The starting design is a nanobody modelled against an ABC transporter domain-containing protein from Lactobacillus bombicola, lying across a patch of helices and an adjoining loop. Every structure and binding verdict here comes from computation, with no experimental measurement behind it.

Target sequence: MIVETKNLYKEYQKVVSATLFHKKYQQILAVHDVSFQIKAGEHVGLVGLNGSGKSTLIKMILGILQPTSGKVETFGCVPVDNRQKNALKIGVVFGQRSQLRWDLPAMDTFRLNQELYQVPQTSFEQRVRELFQMLDVKDFLFQPVRSLSLGQRMKVEFIAVLIHDPDLIILDEPTIGLDVLSKNSIVHFLKTLTNKTIIFTS

Starting nanobody: QVQLVESGGGLVQAGGSLRLSCAASGFTSGPIVAAWYRQAPGKEREWVAAIFFDDDDTKYADSVKGRFTISRDNAKNTVYLQMNSLKPEDTAVYYCYVFQRGEYWGQGTQVTVSA

A model of the two together, with the target as the first chain:
């Protein structure tokens, strides 16, 4: 199992009123009784949760948030206790938020990710050459990220996330706002990643 | 240490041609991609052309497509930009760019196209 949850719950306190001297709180149940298993190599869609529930579940799988109750395991271990180790094997793409540096060409982000994840130079060179062809990005690699269309930006986001060759890829609404042709191109690319575990939301 | 030296710039009349060269030294392995950028006074630097070293694939900005040709000579470790049918709006400082282990830039060469 790459990801496993059992009776997973997460609650928040939300401020519902505030005065100069006092705040009132309400409990919000973002994840309610979620159980599932994901095997290595599976491409799995998460459905049935609202947007805040999906994001909260992703954060617990990553080890950013601790569950209120229940269990979550990622790579066979507790995510909050293994965040740094697991991060070396996980890639995350947010369709509504860019992790790219919007004033710089995409190449700058690829090099920074190489350094961050300590990717050997020969592996990095081979991987970017393969990804440039697979995603057909050569026409727009040299422009600042801010000048890219949403479809172009998503392709570059995928390359950035794949620099360190993760075992688990988490995609939060990766095709939202894309036209039909861009959406189909992205879905086709993801299907070619047969040796990767993919969790996507939509 | 990687060094890039541009040459071939100058003054030319509209409709004329120039060939820019970028001599590269200090590479321990072949680059992934080389490119030319340009910057006109008061404008942001913009991409012009690129060549990918694995398959010699070339890409061009729309403003220069059909007029400019990027190429390379592996024996001389040099990248070229052949600029034909030059226009006054092509006036700029042209910079060589190489990506290999990081990003490397030349110091630039001036191209001036008179009406």
């Amino acid at each position: 199992m790459i990801v496993e949850t059992k009776n997973l719950y997460k609650e928040y306190q939300k401020v519902v009123s505030a005065t100069l001297f006092h705040k009132k709180y309400q409990q919000i149940l973002a994840v309610h009784d979620v159980s599932f298993q994901i095997k290595a190599g599976e491409h799995v869609g998460l459905v049935g949760l609202n947007g805040s529930g999906k994001s909260t579940l992703i954060k617990m799988i990553l080890g950013i948030l601790q569950p209120t109750s229940g269990k979550v395991e990622t790579f066979g271990c507790v995510p909050v206790d293994n965040r740094q180790k697991n991060a070396l094997k996980i890639g995350v793409v947010f369709g509504q938020r860019s992790q790219l540096r919007w004033d710089l060409p995409a190449m700058d982000t690829f090099r920074l990710n190489q350094e961050l994840y300590q990717v050997p130079q020969t592996s990095f060179e081979q991987r970017v050459r393969e990804l440039f062809q697979m995603l057909d990005v050569k026409d727009f690699l040299f422009q600042p990220v801010r000048s890219l269309s949403l479809g172009q930006r998503m392709k570059v986001e995928f390359i950035a996330v794949l620099i360190h060759d993760p075992d688990l890829i988490i995609l939060d609404e990766p095709t939202i706002g894309l036209d039909v042709l861009s959406k189909n191109s992205i879905v086709h690319f993801l299907k070619t990643l047969t040796n990767k575990t993919i969790i996507f939301t939509s | 240490q990687v060094q890039l030296v541009e040459s071939g710039g100058g003054l030319v009349q509209a409709g004329g041609s120039l060939r820019l060269s970028c001599a590269a030294s200090g590479f321990t392995s072949g680059p992934i991609v080389a490119a030319w950028y340009r910057q006109a006074p008061g404008k942001e630097r913009e991409w012009v052309a690129a060549i990918f070293f694995d398959d010699d694939d070339t890409k061009y900005a729309d403003s220069v497509k059909g007029r400019f040709t990027i190429s390379r000579d592996n024996a001389k470790n040099t990248v070229y930009l052949q600029m034909n049918s030059l226009k006054p709006e092509d006036t700029a400082v042209y910079y060589c760019y190489v990506f290999q282990r990081g990003e490397y830039w030349g110091q630039g060469t001036q191209v001036t196209v008179s009406a």

Numbering runs sequentially along each chain, not by an antibody scheme. The binder's Val33, Ala35, Trp47, Ala50, Phe52 and Tyr97 surround target Phe142, whose backbone hydrogen-bonds to binder Tyr37. CDR2 forms salt bridges with target Lys138 and Asp139, and framework Glu44 pairs with target Arg146. CDR1 and CDR3 reach the helices.

What happens with p.Val33Gln/p.Asp57Phe, where binder Val33 rests against target Phe142 and binder Asp57 pairs with target Lys138?

The design ranks lower than the start, which remains the incumbent. It cannot be placed reliably on the target. A polar amide beside an aromatic ring or the loss of a salt bridge could be responsible.

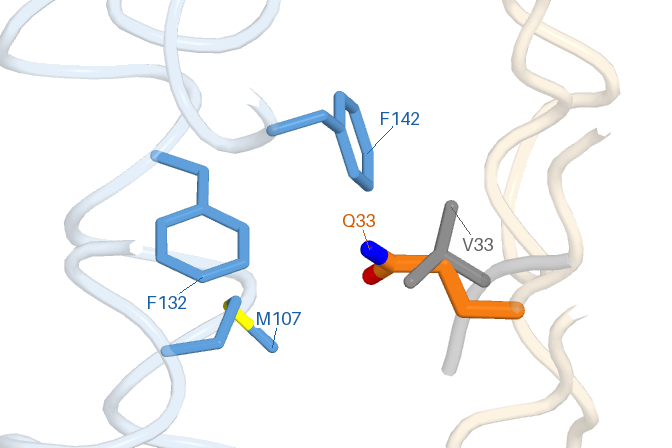
The p.Val33Gln mutation laid onto the earlier pose, with the old side chain gray, the new one orange, and target Met107, Phe132 and Phe142 blue. The close-ups each come from a single predicted structure, whose polar contacts are dashed; the discussion ignores those that don't recur across predictions.

How does p.Asp54Glu/p.Arg101Gln fare, given that the old residues touch target Arg129 and Gln121, respectively?

It comes out behind in the prediction. No dependable pose emerges, so the effect of lengthening the CDR2 acid cannot be separated from that of removing the CDR3 charge.

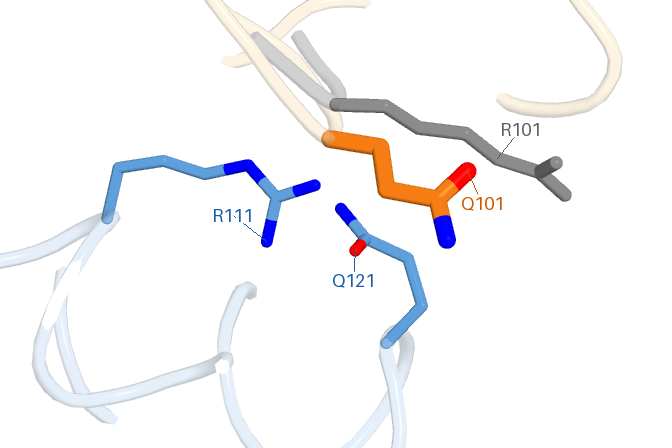
The p.Arg101Gln mutation with target Arg111 and Gln121.

Binder Asp55 forms a salt bridge with target Lys138, while binder Gly102 grazes target Arg111. What does p.Asp55Ala/p.Gly102Lys do?

The pair is predicted to be deleterious, and the binder's placement becomes uncertain. Electrostatics may explain it, since alanine gives up an attraction and lysine brings positive charge toward an arginine.

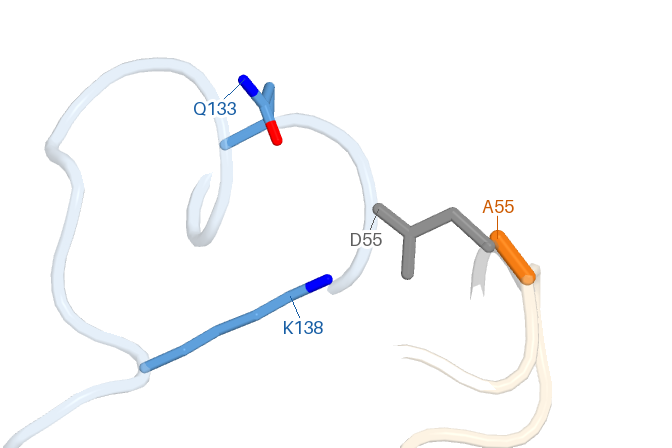
The p.Asp55Ala mutation with target Gln133 and Lys138.

What about p.Phe52Tyr/p.Tyr97Leu? Both original rings touch target Phe142, and binder Phe52 also meets target Phe132, Lys138 and Leu141.

The modelled interface deteriorates, leaving no trustworthy pose. The added hydroxyl may be hard to accommodate in a largely nonpolar patch, or leucine may cover target Phe142 less well than a ring.

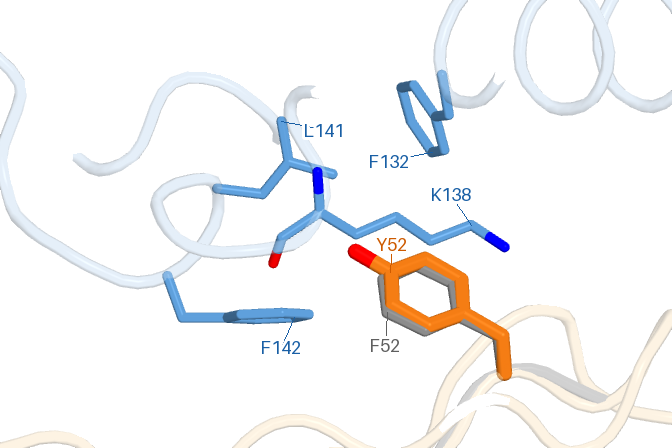
The p.Phe52Tyr mutation laid onto the earlier pose, among target Phe132, Lys138, Leu141 and Phe142.

Binder Gln100 makes a backbone hydrogen bond to target Gln121. How does p.Gln100Arg compare?

It ranks lower, with no settled position on the target. A backbone bond could in principle survive the mutation, so the contacts offer no clear explanation.

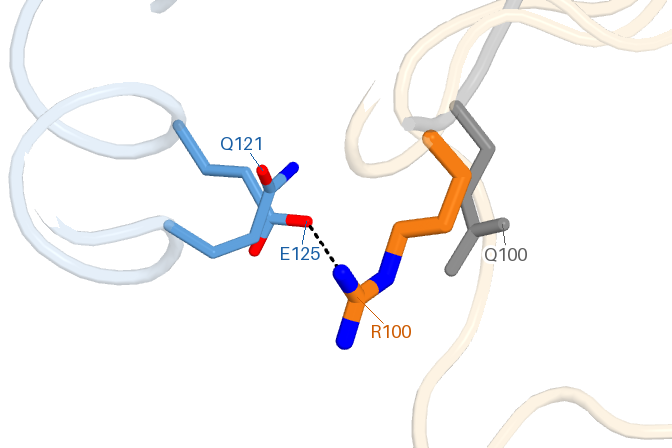
The p.Gln100Arg mutation with target Gln121 and Glu125.

What follows from p.Gly102Asp, at the glycine that only brushes target Arg111?

The modelled interface improves, and this design becomes the incumbent. Binder Asp102 lies against target Arg111 and forms a salt bridge with it. Target Glu115 is close enough to repel the new acid, but the attraction appears to outweigh that cost.

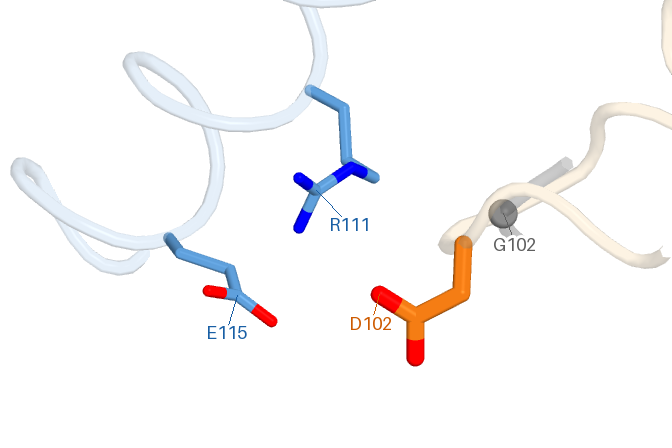
The p.Gly102Asp mutation with target Arg111 and Glu115.

In this incumbent, Ile32 nestles against target Phe124, Glu125 and Val128. What is the effect of p.Ile32Val?

The design falls far behind in the prediction and has no reliable pose. Valine is just one carbon smaller. That may loosen packing with the loops as they currently sit, though the contacts hardly account for so large a drop.

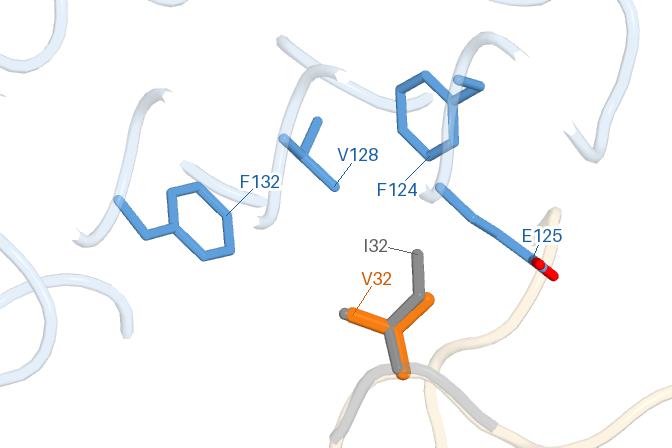
The p.Ile32Val mutation laid onto the earlier pose, with target Phe124, Glu125, Val128 and Phe132.

How does p.Lys59Asn/p.Phe99Val turn out? Binder Lys59 lies along target Lys138 and pairs with target Asp139, while binder Phe99 contacts target Met107, Arg111 and Phe124.

It ranks far lower, and its placement is unresolved. The design gives up a complementary charge and a broad aromatic surface together, and either loss could dominate.

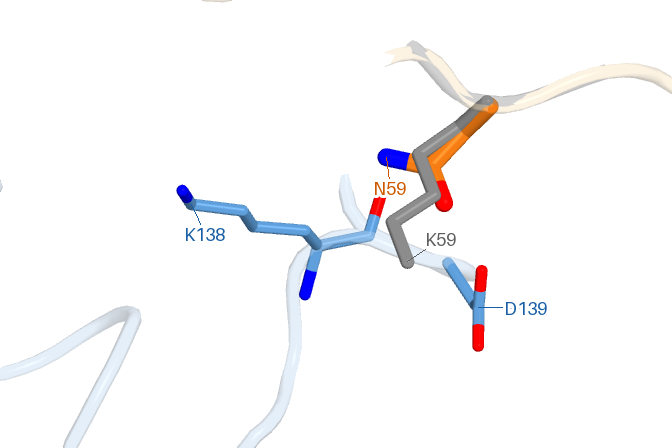
The p.Lys59Asn mutation laid onto the earlier pose, with target Lys138 and Asp139.

Target Gln121 has a backbone hydrogen bond with binder Gln100 and also touches binder Arg101. What comes of p.Gln100Ser/p.Arg101Ser?

The pair is predicted to be beneficial, and both serines join Asp102 in the incumbent. Ser100 has little contact with the target, while Ser101 still touches target Gln121 and adds a backbone hydrogen bond to target Glu125.

Contacts shift elsewhere too. Binder Ser29 and Gly30 gain hydrogen bonds to target Gln121 and Arg129, respectively, and Ile32 exchanges target Phe124 for Arg129. The binder's Tyr37 hydrogen bond and Asp57 salt bridge are lost. Smaller CDR3 side chains may let CDR1 settle closer to the helix, but neither serine can be credited alone.

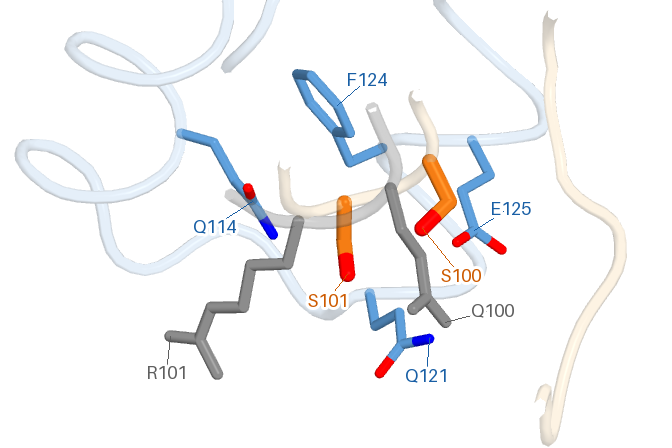
The p.Gln100Ser/p.Arg101Ser mutations with target Gln114, Gln121, Phe124 and Glu125.

Binder Ile32 now sits on target Glu125, Val128, Arg129 and Phe132, and binder Asp57 scarcely reaches target Lys138. Where does p.Ile32Thr/p.Asp57Gln land?

It lands far behind the incumbent in the prediction, without a credible pose. Since Asp57 makes so little contact, suspicion falls on threonine's hydroxyl entering a partly hydrophobic site, although that change is not isolated.

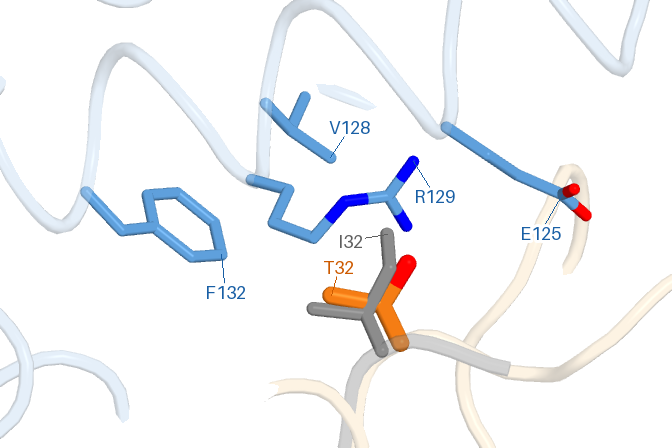
The p.Ile32Thr mutation with target Glu125, Val128, Arg129 and Phe132.

What does p.Ser100Glu do to a position that only skims target Phe124 and Glu125?

The modelled interface deteriorates, so serine stays. Glu100 hydrogen-bonds to target Gln121, and binder Trp47 picks up target Gln143. However, the new acid sits near target Glu125, which loses its backbone hydrogen bond with binder Ser101. Repulsion and that lost bond probably outweigh the gains.

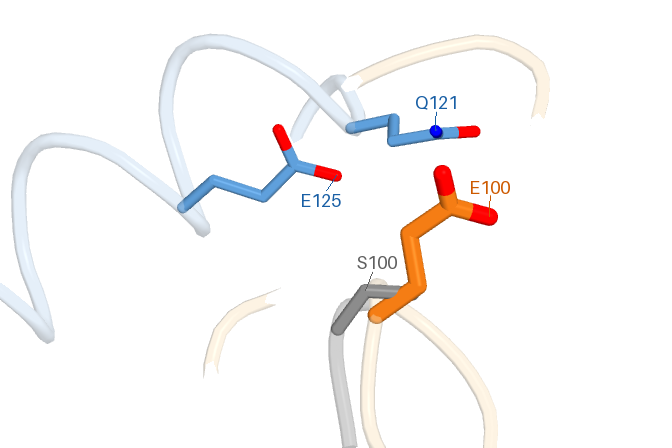
The p.Ser100Glu mutation with target Gln121 and Glu125.

And p.Ile32Glu/p.Ser101Ala, replacing the isoleucine on the helix around target Val128 and the serine that meets target Gln121 and Glu125?

This design is predicted to be strongly deleterious and cannot be positioned with confidence. A carboxylate pressed against hydrophobic residues and target Glu125 is a plausible cause, though alanine may contribute.

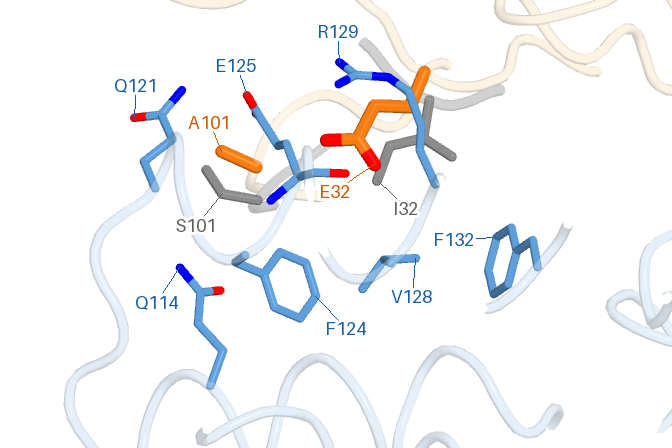
The p.Ile32Glu/p.Ser101Ala mutations laid onto the earlier pose, with target residues including Gln121, Glu125, Val128 and Phe132.

Binder Glu103 lies near the similarly charged target Asp108. How does p.Glu103Ile fare?

It ranks higher and is carried forward. Ile103 rests against target Asp108 and Arg111. Elsewhere, binder Ala35 and Tyr37 regain their contacts with target Phe142, and binder Trp47 reaches target Gln143. Replacing repulsion with packing seems to help the wider surface seat itself.

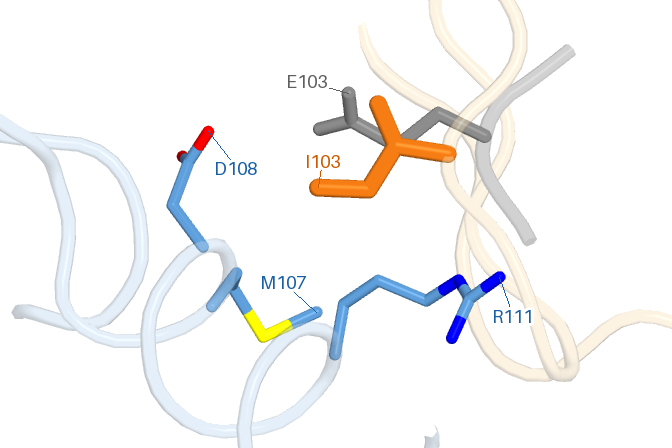
The p.Glu103Ile mutation with target Met107, Asp108 and Arg111.

What happens with p.Ile32Val/p.Ser101Asn? Binder Ile32 still contacts target Glu125, Val128, Arg129 and Phe132, while binder Ser101 touches target Gln121 and now has a backbone hydrogen bond to target Arg111.

The design comes out ahead in the prediction and takes over as incumbent. Val32 keeps the isoleucine's partners, and Asn101 stays against target Gln121 without the backbone bond. These contacts do not explain the gain. Valine alone ranks far lower in the earlier background, so its effect probably depends on Asn101 or the intervening CDR3 changes.

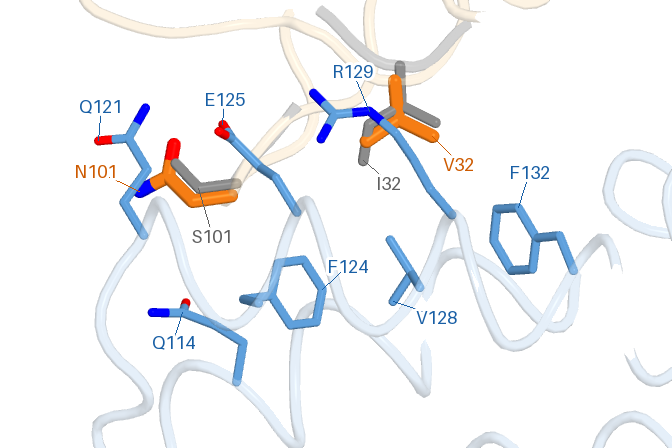
The p.Ile32Val/p.Ser101Asn mutations with target residues including Gln121, Glu125, Val128, Arg129 and Phe132.

Binder Ser29 hydrogen-bonds to target Gln121 and Glu125, and binder Gly30 has a backbone bond to target Arg129. What does p.Ser29Tyr/p.Gly30Met bring?

It ranks lower than the incumbent. Tyr29 leans on target Gln121 and Met30 grazes target Glu125, but the old hydrogen bonds vanish. Binder Val32 also loses target Arg129 and Phe132, and binder Asp54 trades a salt bridge with target Lys138 for contact with Arg129. New CDR3 contacts with target Arg111 and Gln121 apparently cannot compensate. The added bulk may push CDR1 away from the helix.

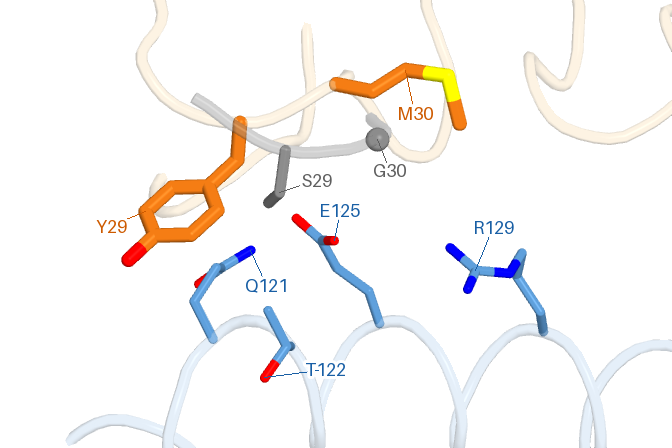
The p.Ser29Tyr/p.Gly30Met mutations with target Gln121, Thr122, Glu125 and Arg129.

How does p.Pro31Val/p.Ala35Met compare, when the proline just reaches target Arg129 and the alanine sits against target Phe142?

The modelled interface deteriorates sharply, and no convincing pose remains. Methionine may crowd target Phe142, or losing proline may alter the shape of CDR1. Neither mutation is kept.

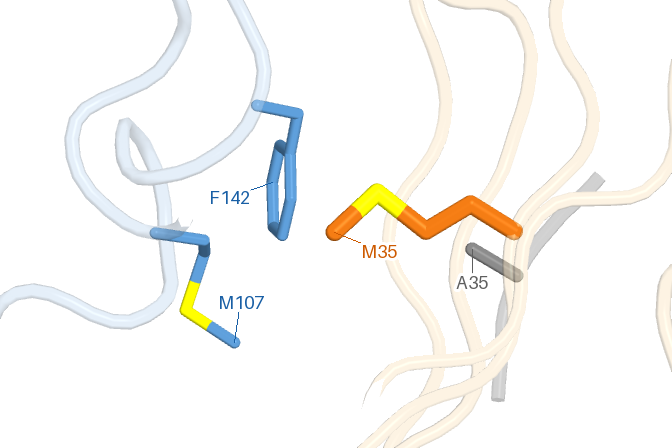
The p.Ala35Met mutation with target Met107 and Phe142.

Which design is best overall?

It is the incumbent carrying p.Ile32Val/p.Gln100Ser/p.Arg101Asn/p.Gly102Asp/p.Glu103Ile, which ranks far above the start and has a confidently predicted interface.

Final nanobody: QVQLVESGGGLVQAGGSLRLSCAASGFTSGPVVAAWYRQAPGKEREWVAAIFFDDDDTKYADSVKGRFTISRDNAKNTVYLQMNSLKPEDTAVYYCYVFSNDIYWGQGTQVTVSA

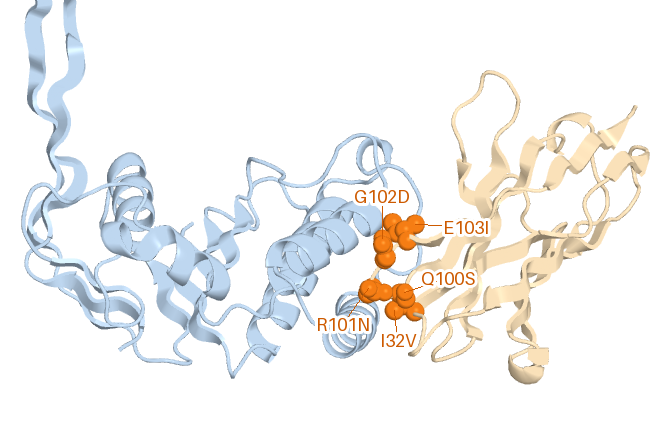
The whole final complex, with the target pale blue, the binder pale orange, and side chains that differ from the start as orange spheres.

What does this target want from a binder?

The predictions favor cradling target Phe142 with the binder's small Val33, Ala35 and Ala50 and aromatic Trp47 and Phe52, with Tyr37 bonding to its backbone. They favor retaining Phe99 against target Met107 and Phe124. Complementary charges surround this core: binder Asp54 and Asp55 for target Lys138, Lys59 for target Asp139, and Glu44 for target Arg146. Support for these positions comes from contacts and paired mutations, so their individual importance is uncertain.

The clearest predicted gains come from an acid at binder position 102, facing target Arg111, and a nonpolar side chain at 103, beside target Asp108. Along the neighboring helix, the favored binder has small residues at 29 and 30, compact polar ones at 100 and 101, and isoleucine or valine at 32, depending on its surroundings.

The predictions disfavor arginine or glutamate at 100, along with designs that put a polar residue at 32, enlarge 29 and 30, add bulk or polarity around target Phe142, or remove the CDR2 salt bridges.